# Minibinder design against coiled-coil domain-containing protein 58

The target is coiled-coil domain-containing protein 58 from Physalacriaceae, possibly a single domain of it.

Target sequence: MRLNRANAVMRDRAREQSGRSGQGTVQDQACSYLWQELMANWSRRTQLVQYCVDVVDKSLQDKKDIVQNDASSPAEQRKAQAEMYTDQVKRTQIHRELTVEVIVRKRSVDAFRSRCKYFEPPATDEEGRKMWFGSQP

Starting binder: EERREEIEFFYALLKYIFSLIGELRFLLNLAREAKSPDDDKYDRLAKRYEKSRKTFRKLLRKAKEALKRAA

This is the structural model for those sequences.
Amino acid sequence: MRLNRANAVMRDRAREQSGRSGQGTVQDQACSYLWQELMANWSRRTQLVQYCVDVVDKSLQDKKDIVQNDASSPAEQRKAQAEMYTDQVKRTQIHRELTVEVIVRKRSVDAFRSRCKYFEPPATDEEGRKMWFGSQP
Amino acid sequence: EERREEIEFFYALLKYIFSLIGELRFLLNLAREAKSPDDDKYDRLAKRYEKSRKTFRKLLRKAKEALKRAA
């Protein structure tokens, strides 16, 4: 399997370069581009999870302040307490997503490595290299 | 054919990355339910997601057409 795939890639590269050379250049460019998109996807995922954490934590704190405020009416306090239950459910879901993110990150780097066997993240991509070398079995 | 195998290789990797982008939809939904009204940060994050999704959908379509021609 691996030998046949490598042979196919080598022959295809030769055709792309006027049937001669430059095989690594096209493959490296494609892998480099797709790696950049994978890293950008990670950045977006991290930003979304952190945003969810920030918003739910603020919502919970605002409602705790109402529950603990003697100036708030009993009706306001009861409403805030009920709404805190909904926020707690959301918070639990967000924490579950943090666990999933660790697993998905490892799998995405592994999948990329298995397909771009000759690729290494550039030395200037400190975070990318950390993920690349830290995800090894 | 060797060219077909290379195109399949890139198509499989594109499909995988596109699936990771698709999973952001769940996170966007969770963030939308949690956000305060008039939250510009959510709008910026959602816009970036949609731009990325559209870009990758175009790449995926082009790779699939190239695979058909190679068959």
């Amino acid at each position: 399997m691996r030998l046949n795939r490598a042979n196919a890639v080598m022959r295809d590269r030769a055709r792309e370069q006027s049937g001669r050379s430059g095989q690594g250049t096209v493959q490296d460019q494609a892998c480099s581009y797709l790696w950049q998109e994978l890293m950008a996807n990670w950045s977006r995922r991290t930003q979304l999870v952190q945003y969810c954490v920030d918003v739910v934590d603020k919502s919970l704190q605002d409602k705790k302040d109402i529950v603990q405020n003697d100036a708030s009416s009993p009706a306001e306090q009861r409403k805030a307490q009920a709404e805190m239950y909904t926020d707690q459910v959301k918070r639990t879901q967000i924490h579950r997503e943090l666990t999933v993110e660790v697993i998905v990150r490892k799998r995405s780097v592994d999948a990329f490595r298995s397909r771009c066997k000759y690729f290494e993240p550039p030395a200037t991509d400190e975070e990318g290299r950390k993920m690349w070398f830290g995800s090894q079995p | 054919e060797e060219r077909r195998e290379e195109i399949e290789f890139f198509y499989a990797l594109l499909k995988y990355i596109f699936s990771l982008i698709g999973e952001l939809r769940f996170l966007l939904n969770l963030a939308r339910e949690a956000k305060s009204p008039d939250d510009d940060k959510y709008d910026r994050l959602a816009k970036r997601y949609e731009k990325s999704r559209k870009t990758f959908r175009k790449l995926l379509r082009k790779a699939k057409e190239a695979l058909k021609r190679a068959a």

All structures and binding effects described here are computed predictions rather than measurements.

## The binder's loop and helix ends

The mutant S36W/T55W is expected to be a weaker binder than the starting design, which remains the template, or best design so far. Neither Ser36 in the binder's loop nor Thr55 in its helix 2 touches the target consistently, and the mutant cannot be placed reliably. Lost contacts do not explain this result.

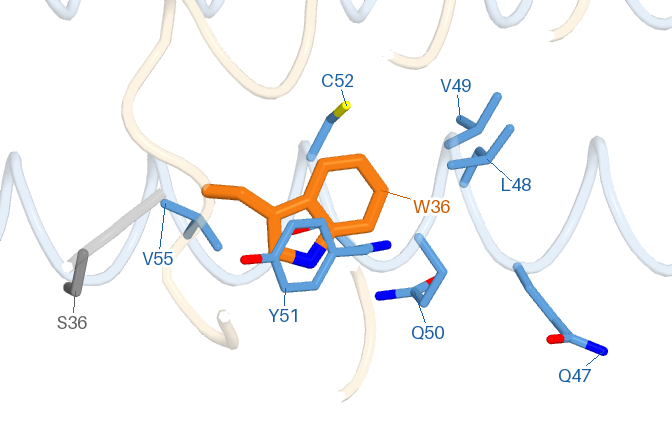
S36W near target Tyr51 and Val55, overlaid on the template's pose, with the old side chain gray, the new one orange and target residues blue. Throughout, dashed lines are the polar contacts of just the one model drawn; the text counts only contacts that most of the models share.

With A31V/L59K, predicted affinity rises, and this mutant becomes the template. Binder Ala31, late in helix 1, rests against target Tyr51, whereas the larger valine reaches Cys52 and Val55. On binder helix 2, Leu59 only grazes target Tyr33, but lysine hydrogen-bonds to it and forms a salt bridge with Glu37. The pose shifts, and binder Tyr16 gains a hydrogen bond to target Trp42. Both substitutions appear to suit their surroundings, though their contributions cannot be separated.

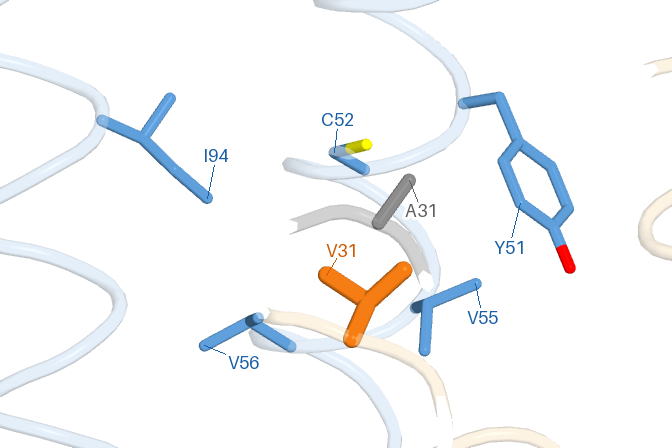
A31V beside target Tyr51, Cys52 and Val55.

E23I/F26I/L30F/E33L is strongly disfavored by the calculation and yields no dependable pose. In the template, binder Glu23 pairs with target Arg45, while Leu30 lies against target Lys90, Gln93 and Ile94. Binder Phe26 and Glu33 make only marginal contact. Losing the salt bridge or crowding position 30 could outweigh the added hydrophobic surface.

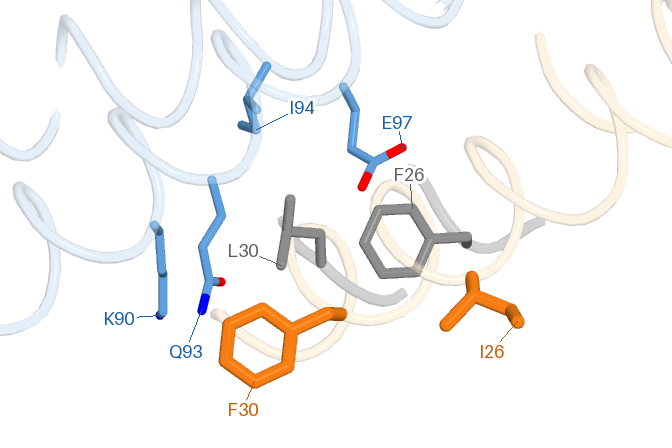
L30F and F26I near target Lys90, Gln93, Ile94 and Glu97.

K35E/D39V/L45F underperforms by a wide margin in silico. Binder Asp39, in the loop, hydrogen-bonds to target Tyr51 and sits against it; valine loses both interactions. Binder position 35 gives up a faint contact, while Phe45 keeps the leucine's target partners, Leu48 and Tyr51. The loop's lost hold on the tyrosine is a plausible cause.

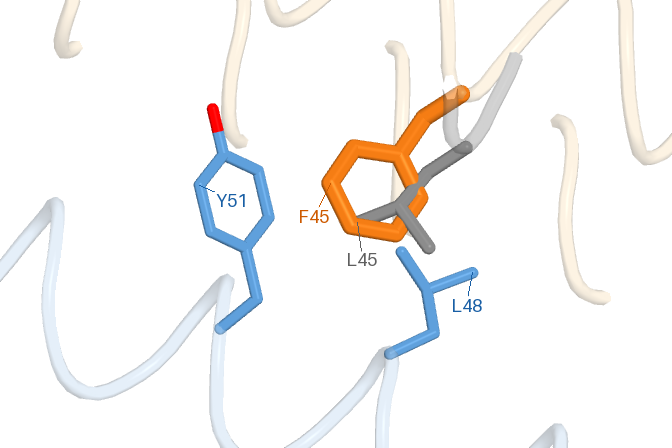
L45F against target Leu48 and Tyr51.

## The faces around target Leu34, Asn41 and Leu48

Predicted affinity falls sharply with L13R/F56K, for which no reliable complex emerges. Binder Leu13 nestles against target Leu34 and Phe112, a nonpolar patch where arginine's charge would probably be costly to bury. Binder Phe56 lies against target Glu37. A lysine there could in principle pair with that acid, but any benefit fails to rescue the mutant.

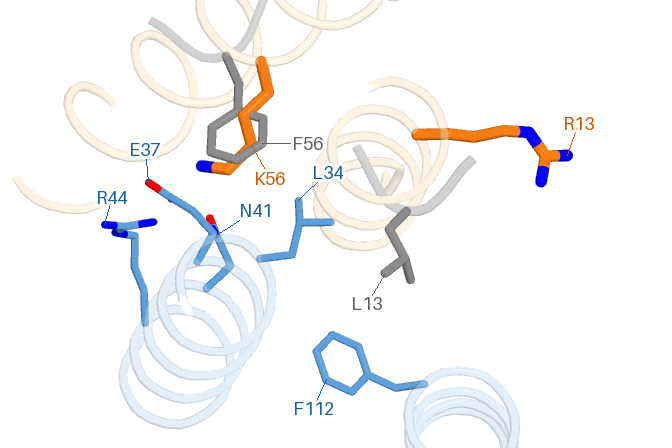
L13R and F56K overlaid on the template's pose, near target Leu34, Glu37 and Phe112.

F9M/L28V/D39S is computed to be highly unfavorable. At binder position 9, methionine keeps target Arg115 but trades Phe112 for Gln27. The shorter Val28 no longer reaches target Leu48, and Ser39 retains the hydrogen bond to target Tyr51 without the accompanying packing. The binder shifts, pulling its Tyr16 away from target Leu38 and Trp42. Thinner packing at several sites may add up.

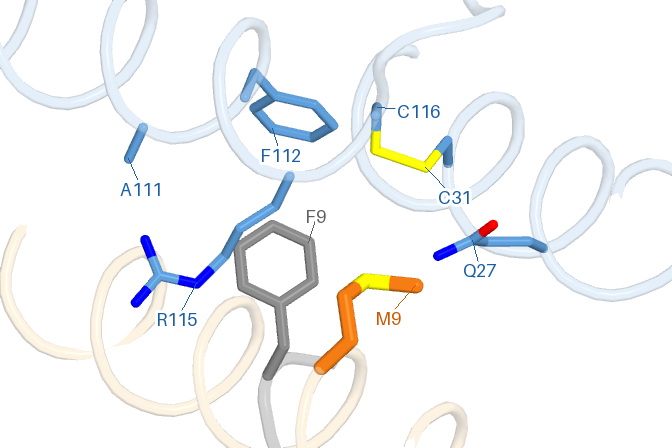
F9M among target Gln27, Phe112 and Arg115.

I17K/I21L/E65I is expected to be a much weaker binder. Binder Ile17 fits against target Glu37, Leu38 and Asn41; lysine exchanges that fit for a salt bridge to Glu37. Binder Leu21 loses the isoleucine's contact with target Asn41, and position 65 stays clear of the target. As the pose moves, binder Leu13 and Phe56 also lose contacts. A new salt bridge seems poor compensation for close packing here.

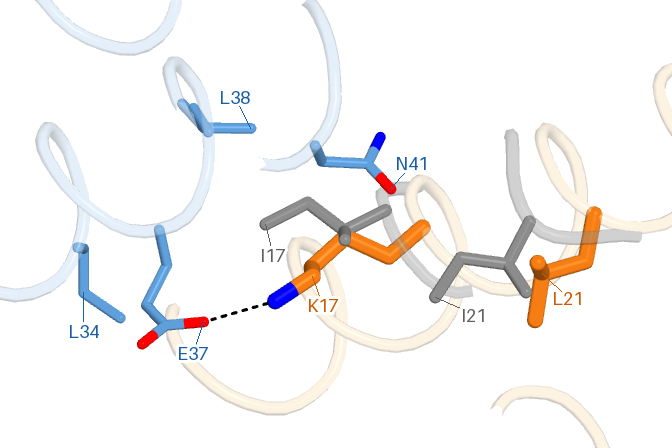
I17K and I21L near target Glu37, Leu38 and Asn41.

The calculation heavily disfavors F10A/L24N/K41P and finds no trustworthy pose. In the template, binder Phe10 covers target Ala30, Cys31 and Leu34, binder Leu24 meets target Arg45 and Leu48, and binder Lys41 leans on target Tyr51. All these sites change together, and proline may also distort helix 2, so the cause is uncertain.

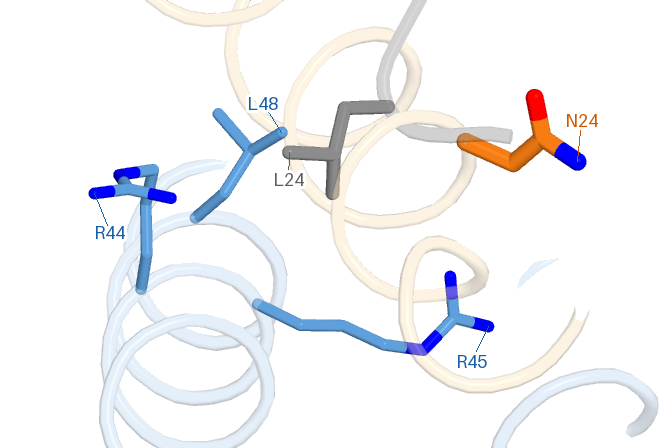
L24N overlaid on the template's pose, beside target Arg44, Arg45 and Leu48.

L14N/L45F/S52D outperforms the template in silico and replaces it. Binder Ser52 hardly reaches target Arg44, whereas aspartate forms a salt bridge with it. Binder Phe45 adds target Gln47 to its contacts with Leu48 and Tyr51, while Asn14 largely gives up the leucine's contact with target Leu34. In the shifted pose, binder Glu5 pairs with target Arg115, although binder Arg48 comes close to the like-charged target Arg44. The new salt bridges may drive the gain. L45F is evidently tolerated, which points to the loop substitutions as the likelier problem in K35E/D39V/L45F.

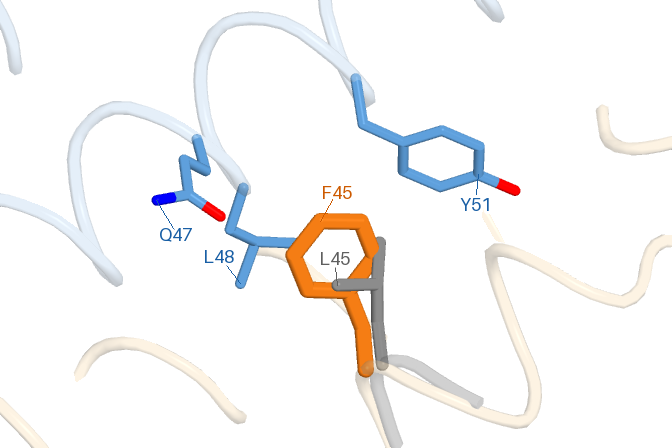
L45F against target Gln47, Leu48 and Tyr51.

## The start of binder helix 1

Predicted affinity is essentially unchanged by F10A/L13M/K58E, so the template stays. Binder Ala10 abandons most of the phenylalanine's contacts, and Met13 keeps target Leu34 and Leu38 but loses Phe112. Binder position 58 has no steady partner either way. Binder Phe9 now reaches target Leu34, perhaps compensating. A large ring at position 10 thus seems dispensable in this setting.

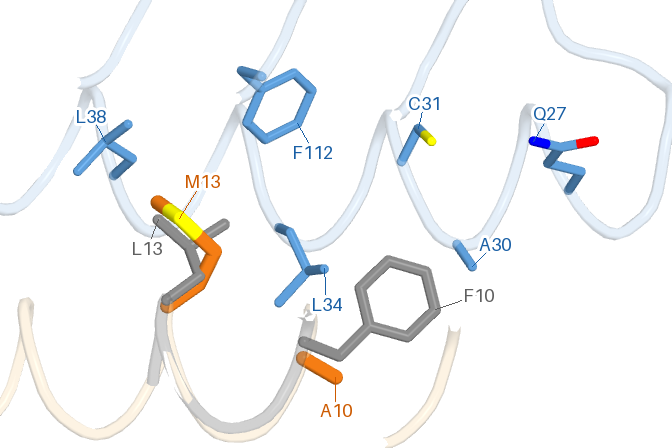
L13M and F10A near target Leu34, Leu38 and Phe112.

With F9R/L30F, predicted affinity drops steeply. Binder Arg9 hydrogen-bonds to the backbone of target Arg115 but leaves Ala111 and Phe112, which the aromatic ring touched. Binder Phe30 reaches further than leucine, adding target Cys52 and Val56, yet loses the backbone hydrogen bond to Lys90. The pose shifts and binder Glu5 loses its salt bridge. The new contacts may come at the expense of the overall fit.

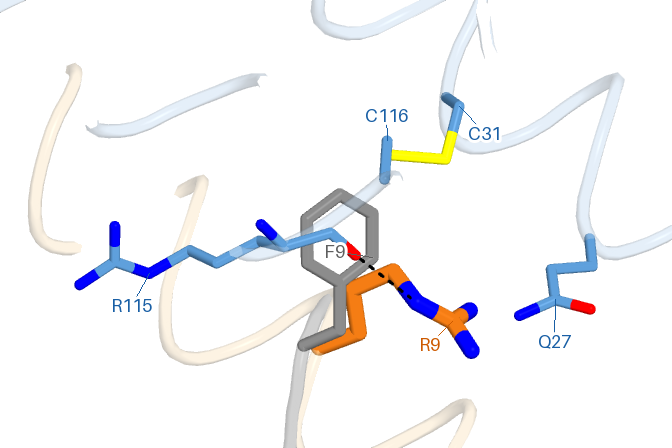
F9R near target Gln27, Arg115 and Cys116, with the old binder overlaid on the new pose.

F10Y/D39N is strongly disfavored by the calculation. Binder Tyr10 keeps target Leu34 but swaps Ala30 and Cys31 for Met1 and Leu3, and the pose moves. Binder Asn39, although almost the same size as aspartate, has no lasting contact with target Tyr51. Every replacement of Asp39 so far has lost its packing on that ring, suggesting that the carboxylate helps seat the loop.

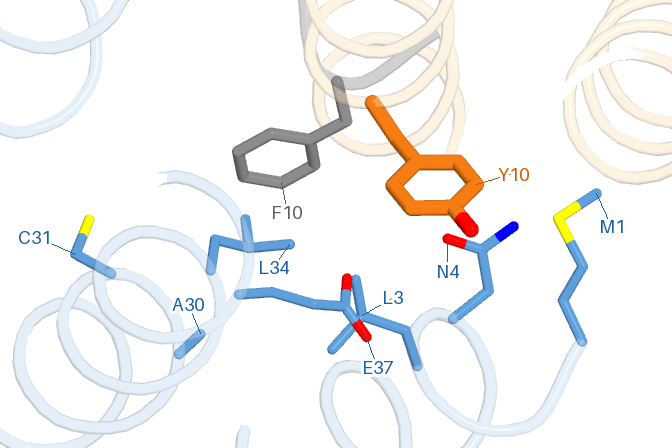
F10Y among target Met1, Leu3, Ala30, Cys31 and Leu34.

## The middle and end of binder helix 1, and helix 2 alongside

F9A/L27Q/Y42I is expected to be a far weaker binder, and its placement is unresolved. Alanine removes the binder ring that covers target Ala111, Phe112 and Arg115. Glutamine puts a polar group where binder Leu27 meets target Leu48, and isoleucine replaces binder Tyr42, which rests on target Tyr51. Any of these losses could matter.

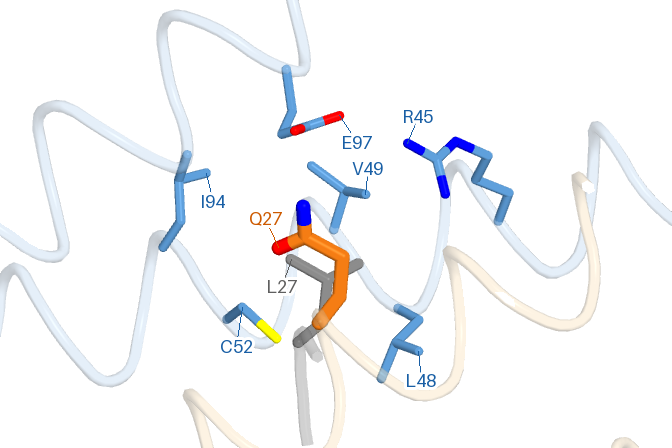
L27Q near target Leu48, Val49 and Ile94.

E23K/L27I is computed to be unfavorable. Binder Glu23 pairs with target Arg45 but sits close to the like-charged Glu97. Lysine pairs with Glu97 instead and touches Val100. Binder Ile27 moves from target Leu48 to Cys52, Ile94 and Glu97, and in the altered pose binder Phe10 loses target Ala30 and Cys31. Relieving a local repulsion apparently does not pay for the rearrangement.

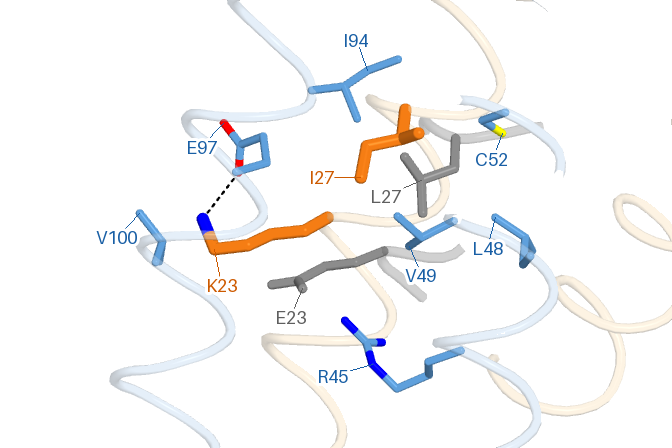
L27I and E23K near target Arg45, Leu48, Ile94 and Glu97.

N14E/Y16F/E23K/L30P underperforms severely in silico, with no credible docking position. Binder Asn14 makes little contact to begin with, but Phe16 lacks the hydroxyl that hydrogen-bonds to target Trp42, and Lys23 cannot pair with target Arg45. Proline at binder position 30 may break the helix where it meets target Lys90 and Ile94. E23K alone is an unlikely explanation, since the previous mutant carries it and still docks.

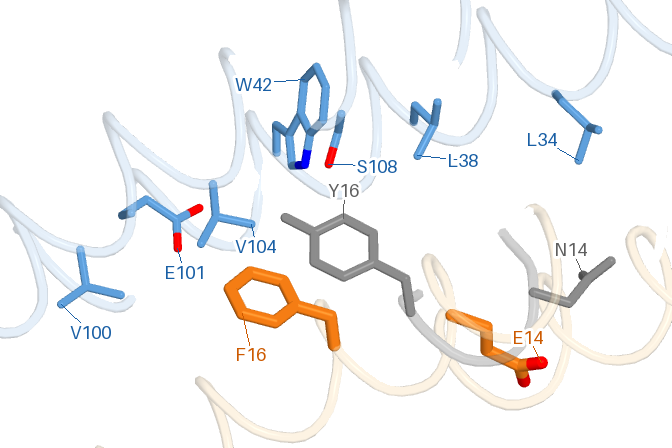
Y16F and N14E near target Leu34, Leu38, Trp42 and Val104.

Predicted affinity falls greatly with L30G/V31I, again without a settled pose. Glycine removes the binder side chain lying against target Lys90 and Ile94 and tends to destabilize helices. Isoleucine adds bulk where binder Val31 already meets target Cys52 and Val55. Either could unseat this end of the helix.

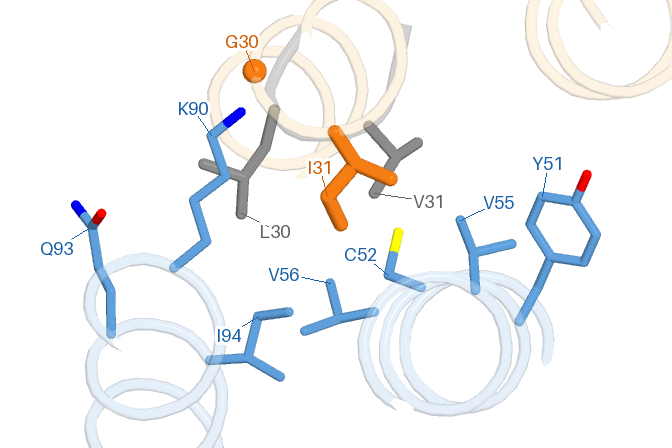
V31I and L30G near target Cys52, Val55, Lys90 and Ile94.

E1M/L24N/F56Y/K62L is favored by the calculation and becomes the template. Binder Phe56 simply rests on target Glu37, whereas tyrosine hydrogen-bonds to Glu37 and Asn41 and lies against the latter. Binder Asn24 keeps the leucine's contact with target Leu48 and turns packing on Arg45 into a hydrogen bond. Binder Leu20 also settles against target Asn41 and Arg45, while positions 1 and 62 make little or no contact. Matching polar groups on this face probably helps, though no substitution is isolated. With L24N and F10A each tolerated in other mutants, the proline is the main suspect in F10A/L24N/K41P.

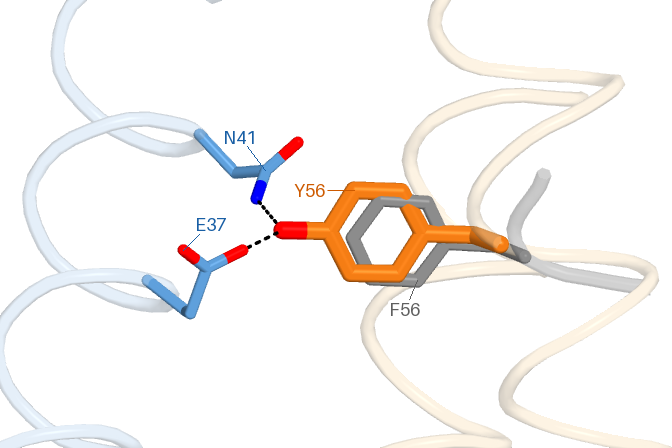
F56Y beside target Glu37 and Asn41.

## The whole interface

The best design overall carries E1M/L14N/L24N/A31V/L45F/S52D/F56Y/L59K/K62L. It is expected to be a much stronger binder than the starting design, and its interface is modelled with confidence.

Final binder: MERREEIEFFYALNKYIFSLIGENRFLLNLVREAKSPDDDKYDRFAKRYEKDRKTYRKKLRLAKEALKRAA

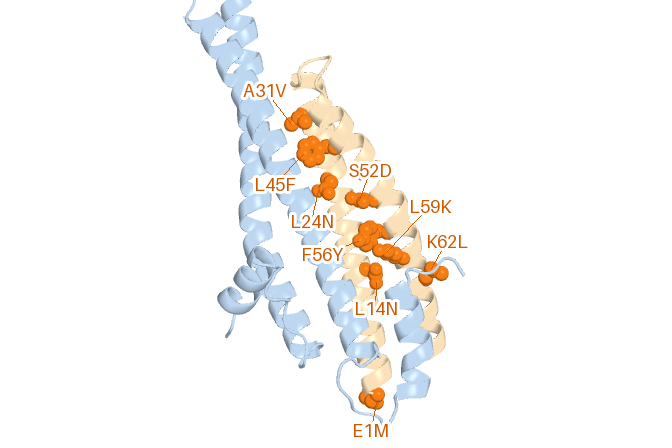
The final complex, with the target pale blue, the binder pale orange and the side chains that differ from the start as orange spheres.

## What this target wants from a binder

Because every mutant combines substitutions, preferences at single positions are inferences. Along binder helix 1, the predictions favor hydrophobic packing: Phe9, Leu13 and Ile17 over target Leu34, Leu38 and Phe112; Leu27 and Leu28 on target Leu48; Leu30 on target Ile94; and Val31 on target Cys52 and Val55. Binder Tyr16 combines packing with a hydrogen bond to target Trp42. Target Tyr51 is best enclosed by binder Asp39, Lys41, Tyr42 and Phe45.

On the polar surfaces, the predictions favor complementary partners. Binder Glu5, Glu23 and Asp52 pair with target Arg115, Arg45 and Arg44, respectively, and binder Asn24 also hydrogen-bonds to Arg45. Binder Tyr56 and Lys59 together engage target Tyr33, Glu37 and Asn41. Binder positions 10 and 14 appear more forgiving, accepting alanine and asparagine respectively, although the mutant with Tyr10 fares poorly.

The predictions argue against positive charges at binder positions 9, 13, 17 and 23, replacing Phe9, Leu30 or Asp39, and putting proline or glycine into the contacting helices.